The target was a nuclear transport factor 2 family protein from a Planctomycetota bacterium.

Target sequence (possibly a single domain of the protein): MSISRETLQRYLDVHNAAIDAGDFAALVQLFAPDGELHFVGIDFGPFAGRDAIAAAFRERPPINKLALTSVTADGNKATAVYATAENPGERAGTLVLTTDDELIRRLTISVIKRPTDG

Starting nanobody, numbered sequentially along the chain: QVQLQESGGGLVQAGGSLRLSCAASGRTSSLGSMGWFRQAPGKEREFVAAVLFLFNYPYYADSVKGRFTISRDNAKNTVFLQMNSLKPEDTAVYYCAGSKSLGSLRSPGDYDYWGKGTQVTVSS

The two are predicted to dock like this:
């Protein structure tokens, strides 16, 4: 199993546990010290370095637990489709993660826009 | 299913403030977003504000940016709309809406659940 696949699974597990705890410090520690957090589909970030990432989670803490619906991983890169754990049939977006050793070098969280009625 | 109940509407003078509440009940953990729409007589229902629960991310219509703030309580079952610097053109019935989706939600068709509305009247 690739390091990037294992790291992505750790991210998801720690993310969901952090919601229960109301504390994202453990999640931030999964990033490399100069690691990056990026968002696509919302105007938030990017954030470089653990201090900025910690501030991002403090400013807008996630509320929904996530579940992965597919994962592909090759070497130090993993890509997953995710949904909320409460609505696993409703695709919410993608996660793209790269690793440096066992730490997250870059995480990109994409949010899928729902079609409008017009 | 999810039920939504608005409160906090009323009559206010121009320049004043009101705070709307929307209490969600039922299967509230299935919600990915909640928002507010408004409808004035003879007009279509228009987007006001929404919060995406994934990262507690707010969206606003241009007409209300800087004046209105959407927020959510610690229990995640109630969403608030703080309306400041109110104008007569803000007069409308305000509807709370909820969606299972995490996407950017600006159209009525994006929402799965609706409240019955609360009247806001801003006098000049």
């Amino acid at each position: 199993m690739s390091i990037s696949r294992e790291t992505l699974q750790r991210y998801l597990d720690v993310h969901n546990a952090a919601i229960d705890a109301g504390d994202f410090a453990a999640l931030v520690q999964l990033f490399a010290p100069d690691g990056e957090l990026h968002f696509v589909g919302i105007d938030f970030g990017p954030f470089a370095g653990r201090d900025a990432i910690a501030a991002a989670f403090r400013e807008r803490p996630p509320i929904n637990k996530l579940a992965l619906t597919s994962v592909t991983a090759d070497g130090n890169k993993a890509t997953a489709v995710y949904a909320t754990a409460e609505n696993p049939g409703e695709r919410a977006g993608t996660l793209v993660l790269t690793t440096d050793d066992e730490l997250i070098r870059r995480l990109t969280i994409s949010v899928i826009k729902r079609p409008t009625d017009g | 299913q999810v039920q939504l109940q608005e409160s906090g509407g009323g009559l206010v003078q121009a320049g004043g403030s009101l705070r709307l509440s929307c209490a969600a009940s039922g299967r509230t953990s299935s919600l990915g977003s909640m928002g507010w729409f408004r409808q004035a007589p003879g007009k279509e229902r228009e987007f006001v504000a929404a919060v995406l629960f994934l990262f507690n991310y707010p969206y606003y219509a241009d007409s209300v940016k800087g004046r209105f703030t959407i927020s959510r309580d610690n229990a995640k079952n109630t969403v608030f709309l703080q309306m400041n610097s109110l104008k007569p053109e803000d007069t409308a019935v305000y509807y709370c809406a909820g969606s299972k989706s995490l996407g950017s939600l600006r159209s009525p068709g994006d929402y799965d659940y609706w409240g019955k509305g609360t009247q806001v009247t801003v006098s000049s």

All structures and binding outcomes described here were computed predictions, and none was measured.

In step 1, the predicted binding call for p.Ser29Ala with p.Leu102Phe was essentially no change, and the starting nanobody remained the parent. In CDR1, Ala29 still lay against target Glu86 but lacked the hydroxyl needed for serine's hydrogen bond to it. In CDR3, Phe102 covered target Thr84 and Ala92, as leucine had. Binder Ser101 also lost its packing against target Arg114, and binder Asp112 its salt bridge to that residue. These interactions seemed dispensable, unless the larger ring made up for them.

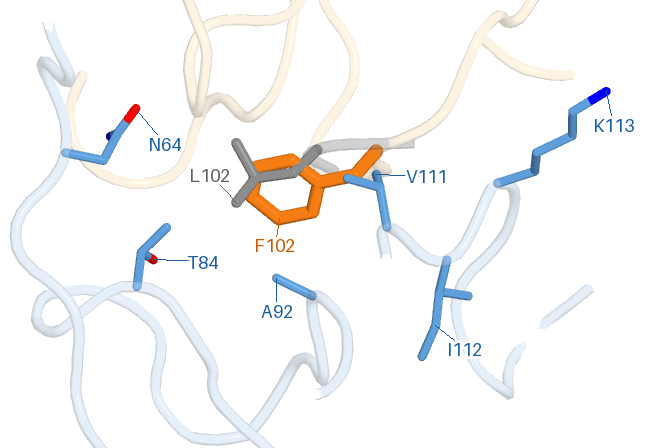
Close-up of p.Leu102Phe near target Thr84 and Ala92, with the old side chain gray, the new one orange and target residues blue. Only one of the repeated predictions is pictured each time, with dashes for its possible hydrogen bonds; the discussion ignores those that don't recur across predictions.

Step 2 paired p.Phe53Trp with p.Leu102Thr, and the variant's predicted affinity decreased. In the parent, CDR2 residue Phe53 rested against target Ile63 and shared a backbone hydrogen bond with it. The variant could not be placed reliably, so its contacts were unknown. A bulky indole might have disturbed that backbone pairing, or the short, branched threonine might have suited target Thr84 and Ala92 poorly.

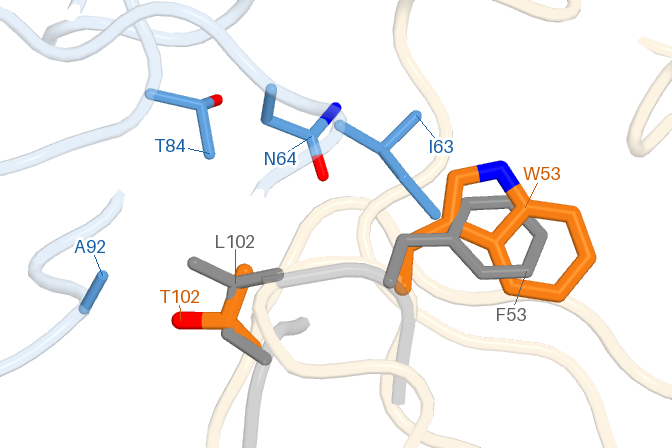
The p.Phe53Trp and p.Leu102Thr sites, with target Ile63, Asn64, Thr84 and Ala92.

Step 3 introduced p.Leu102Tyr and p.Gly103Asp; relative to the parent, modelled binding deteriorated. No trustworthy pose emerged. Binder Gly103 had only grazed the target stretch from Val111 to Arg114. Since position 102 had accepted a ring in step 1, suspicion fell on tyrosine's extra hydroxyl or on the loss of a flexible glycine, but the two could not be separated.

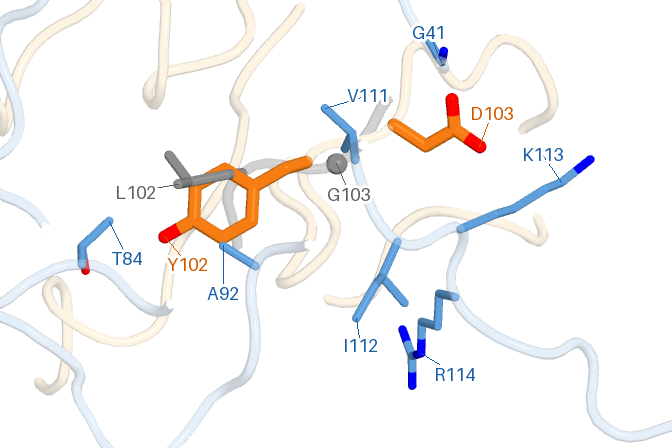
The neighboring substitutions p.Leu102Tyr and p.Gly103Asp, with target Thr84, Ala92 and Val111 to Arg114.

With p.Asn56His and p.Asp110Ser in step 4, predicted binding came out far weaker than for the parent. Asn56 in CDR2 had touched target Ile63 and formed a backbone hydrogen bond to target Arg60, while Asp110 in CDR3 had formed one to target Arg114. The variant's position on the target was uncertain. Altering a contact in each loop at once, and removing a negative charge near an arginine, may have been too disruptive.

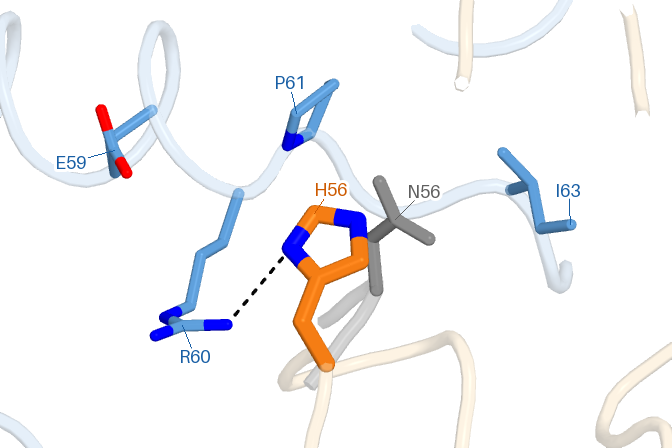
View of p.Asn56His with target Glu59, Arg60, Pro61 and Ile63.

Given p.Leu52Glu and p.Pro108Ile, the step 5 variant was expected to fall short of the parent in binding the target. Leu52 in CDR2 had brushed target Ile42 and Val111, whereas Pro108 in CDR3 had made no lasting contact. With no dependable pose, the cause stayed open. A carboxylate beside nonpolar side chains is generally costly, and removing proline could also have loosened CDR3.

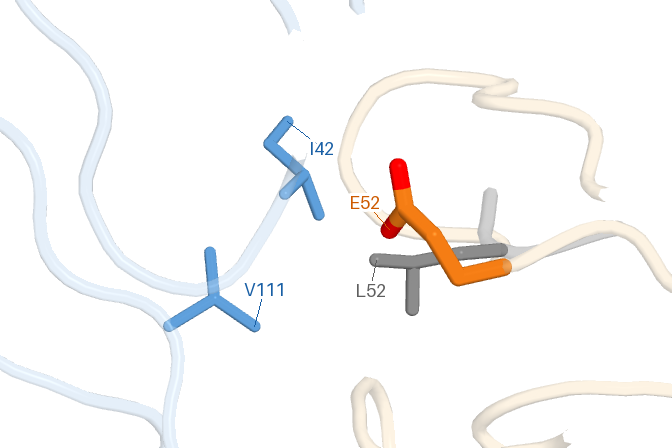
View of p.Leu52Glu beside target Ile42 and Val111.

In step 6, the variant carrying p.Ser101Asn and p.Leu105Ala was set against the parent, and its computed binding was about the same, so neither substitution was kept. Binder Asn101 lay against target Arg114 as serine had, and binder position 105 made no steady contact with either side chain. A conservative polar exchange and the trimming of an unengaged leucine plausibly changed little. The hydrogen bond from binder Ser29 to target Glu86 disappeared, again without evident cost.

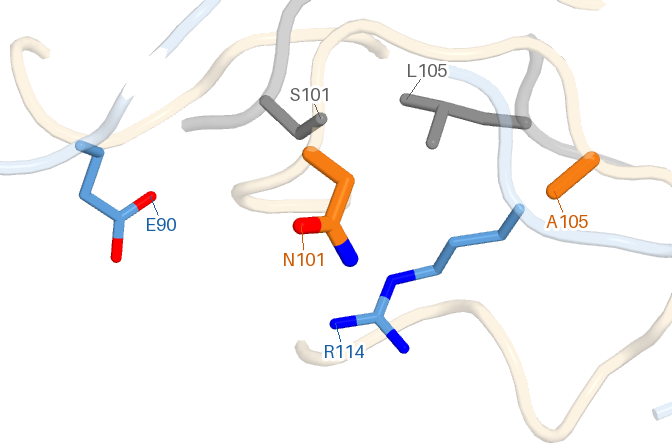
The p.Ser101Asn and p.Leu105Ala sites, with target Glu90 and Arg114.

For step 7, the predicted binding call for p.Arg27Glu with p.Leu52Phe was a loss. The model did not settle on a convincing complex. Arg27 in CDR1 had been just within reach of target Glu86, so reversing its charge might have introduced repulsion. Alternatively, phenylalanine might have been too large for the space by target Ile42 and Val111. Both replacements for binder Leu52 had now accompanied a decline, though neither was tested alone.

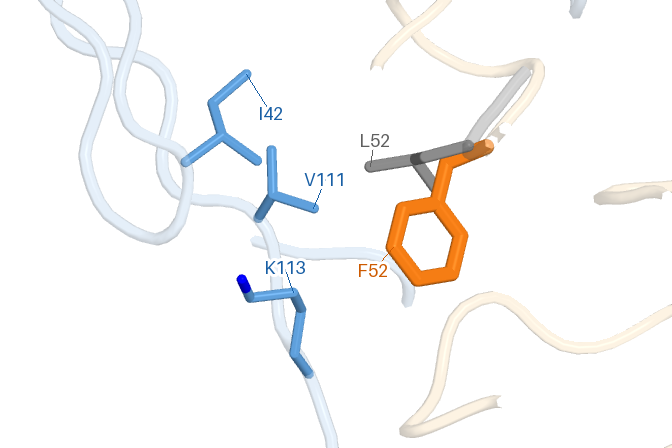
View of p.Leu52Phe with target Ile42, Val111 and Lys113.

Step 8 combined p.Ser30Tyr and p.Phe53Gln, and modelled affinity for the target decreased. Ser30 in CDR1 had made a backbone hydrogen bond to target Asn87. The variant's pose was too uncertain to interpret. Tyrosine could have crowded that approach, or a long polar side chain at binder position 53 could have interfered with the backbone pairing at target Ile63.

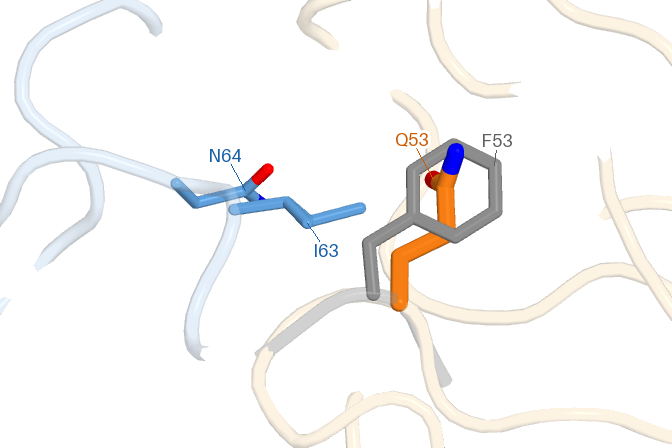
View of p.Phe53Gln next to target Ile63 and Asn64.

Step 9 introduced p.Phe53Gly and p.Lys100Arg; relative to the parent, predicted binding improved, and this variant became the new parent. Binder Gly53 gave up the ring's contact with target Ile63 but kept the backbone hydrogen bond and added another to target Asn64. Having no side chain perhaps let the backbones pair more closely, which tryptophan and glutamine would not have allowed. In CDR3, Lys100 had scarcely reached target Asn87, whereas Arg100 lay against target Asn87 and Glu90 and formed a salt bridge with the latter. The gain came despite the nearby positive charge of target Arg114 and the loss of packing between binder Tyr57 and target Arg60. Either substitution, or both, could have been responsible.

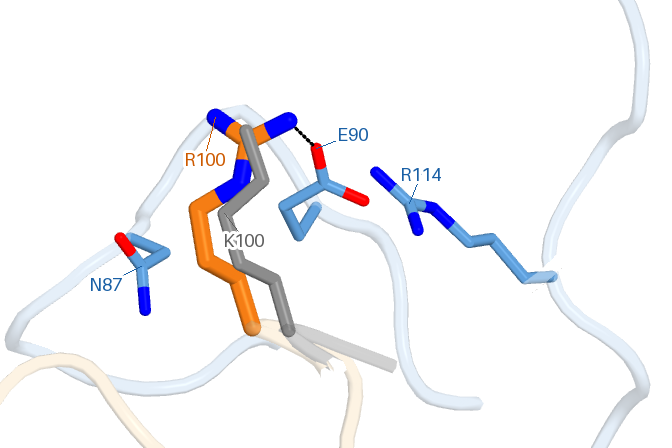
View of p.Lys100Arg among target Asn87, Glu90 and Arg114.

With p.Asp110Asn alone in step 10, computed binding came out weaker than for the parent. Binder Asp110 had made a backbone hydrogen bond to target Arg114, but Asn110 held no steady contact. Binder Gly53 also lost its bond to target Asn64, while binder Tyr57 regained packing against target Arg60 and binder Leu105 met target Arg114. Because asparagine is nearly the same shape as aspartate, the negative charge probably mattered, a reading that also fitted step 4.

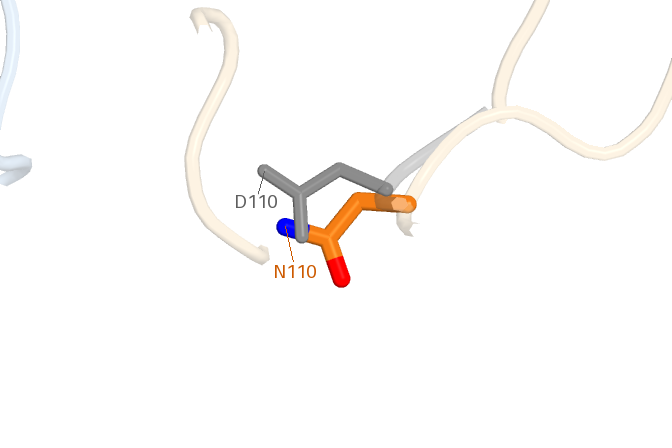
View of p.Asp110Asn with the earlier binder laid onto the new pose and no target residue close enough to draw.

Given p.Ser33Ala and p.Leu102Ser, the step 11 variant was expected to surpass the parent in binding, and it was carried forward. Position 33 in CDR1 had no steady target contact before or after. Binder Leu102 had covered target Asn64, Thr84 and Ala92, whereas Ser102 made a backbone hydrogen bond to target Arg114 in a shifted pose. Binder Leu54 left target Leu66, met target Thr84 and gained a backbone hydrogen bond to target Asn64, and binder Asn56 settled against target Arg60. Binder Ser30 lost its bond to target Asn87, and binder Phe55 its packing with target Phe44. Removing leucine's bulk may have let the loops reseat, although Ala33 could have contributed indirectly. The decline in step 2 therefore did not establish that position 102 needed a large nonpolar residue.

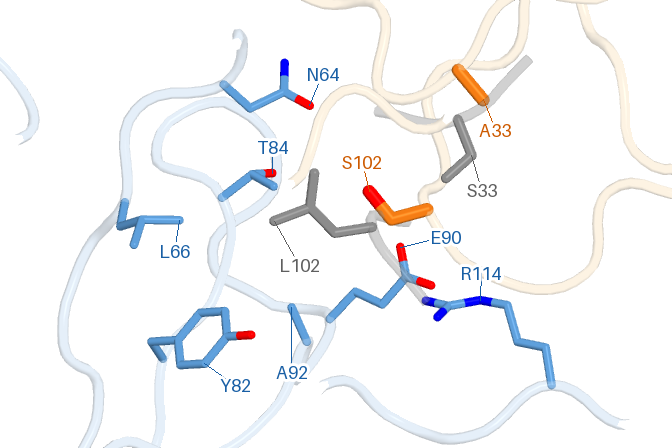
The p.Ser33Ala and p.Leu102Ser sites, with target residues including Asn64, Thr84, Ala92 and Arg114.

In step 12, the p.Pro58Thr variant was set against the parent, and its predicted binding was inferior. Pro58 in CDR2 had leaned against target Arg60, which Thr58 only skimmed. Proline's ring likely supplied both a contact surface and a restraint on the backbone next to binder Tyr57.

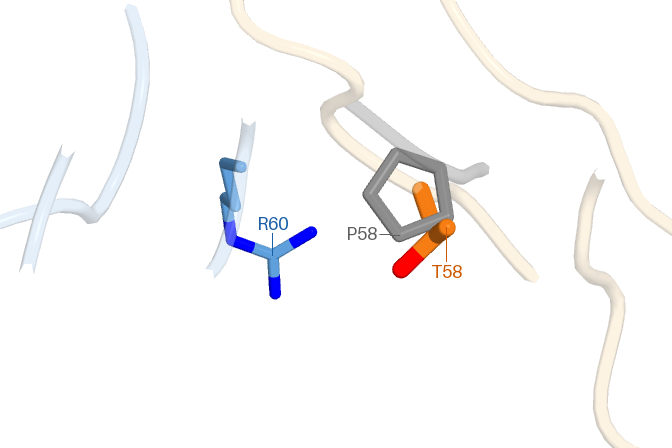
View of p.Pro58Thr beside target Arg60.

In step 13, the predicted binding call for p.Gly103Lys was a large loss. In the current parent, binder Gly103 made a backbone hydrogen bond to target Arg114, and the variant had no credible pose. Lysine might have been repelled by that arginine. However, the oppositely charged aspartate had also accompanied a decline in step 3, suggesting that the loop needed glycine's small size or backbone freedom.

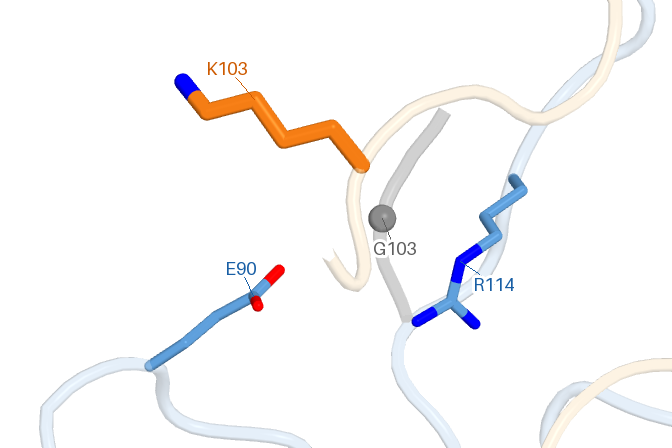
The p.Gly103Lys variant laid onto the parent's pose, with target Glu90 and Arg114.

In step 14, the p.Ser104Ile variant's predicted affinity increased greatly, making it the new parent. Binder Ser104 had made only glancing contact with target Arg114. Ile104 nestled against target Ile42 and Lys113 and formed backbone-to-backbone hydrogen bonds with target Ile112 and Arg114. Isoleucine is nonpolar and favors an extended backbone, so it probably both covered this patch and helped align CDR3 along the target chain. Binder Leu52 now packed against target Val111, binder Tyr57 gained packing with target Phe44, and binder Asp110 formed a salt bridge with target Arg114. Binder Leu54 lost contact with target Thr84.

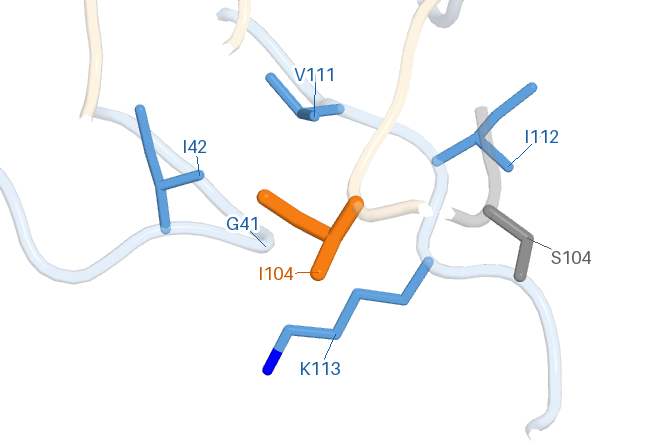
View of p.Ser104Ile with the earlier binder laid onto the new pose, near target Ile42, Val111, Ile112 and Lys113.

Step 15 introduced p.Tyr57Arg; relative to the parent, modelled binding deteriorated sharply. Binder Tyr57 had lain against target Ile42, Asp43, Phe44 and Arg60 and hydrogen-bonded to the backbone of Asp43. The variant could not be positioned with confidence. Arginine presumably failed to replace the aromatic ring in this partly nonpolar site, and it would have put a positive charge near target Arg60.

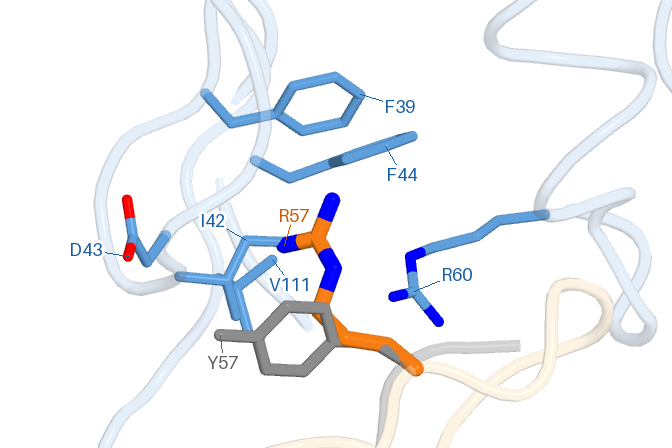
The p.Tyr57Arg variant laid onto the parent's pose, with target residues including Ile42, Asp43, Phe44 and Arg60.

The best design was the step 14 variant, carrying p.Ser33Ala, p.Phe53Gly, p.Lys100Arg, p.Leu102Ser and p.Ser104Ile. It was predicted to bind far better than the starting nanobody, with a confidently modelled interface.

Final sequence: QVQLQESGGGLVQAGGSLRLSCAASGRTSSLGAMGWFRQAPGKEREFVAAVLGLFNYPYYADSVKGRFTISRDNAKNTVFLQMNSLKPEDTAVYYCAGSRSSGILRSPGDYDYWGKGTQVTVSS

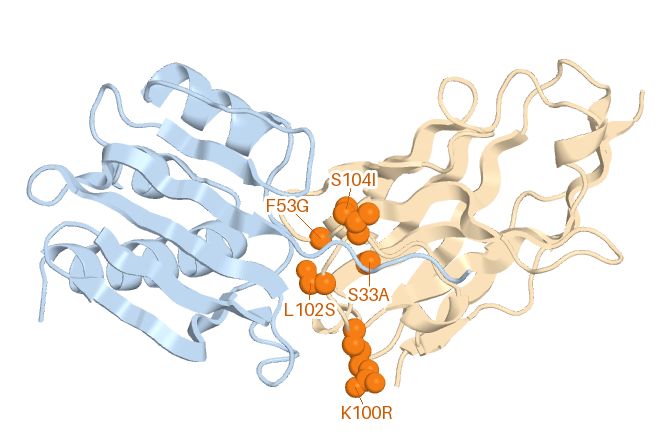
The whole final complex, with the target pale blue, the binder pale orange and side chains that differ from the start shown as orange spheres.

Overall, the predictions favored a binder that combined nonpolar packing with backbone pairing in CDR2 and CDR3. In CDR2, the best-supported side chains were an aromatic Tyr57 against target Ile42 to Phe44 and Arg60, and a rigid Pro58 against that same arginine. Around them, binder Leu52, Leu54 and Phe55 covered target Val111, Tyr82 and the Phe39, Pro62 and Ile109 patch respectively, although their importance was never isolated. Binder Gly53 and Asn56 supplied backbone hydrogen bonds to target Ile63 and Arg60.

In CDR3, the predictions favored glycine at 103, a branched nonpolar isoleucine at 104 against target Ile42 and Lys113, and a negative charge at 110 to meet target Arg114. Binder Ala33, Gly53, Arg100 and Ser102 were supported only in pairs, and the final Arg100 made a backbone hydrogen bond to target Asn87 in place of its earlier salt bridge. The predictions argued against replacing binder Gly103 or Pro58, neutralizing Asp110, or exchanging Tyr57 for a positive side chain. More tentatively, they discouraged charge or added bulk at binder position 52 and bulky or long polar side chains at 53.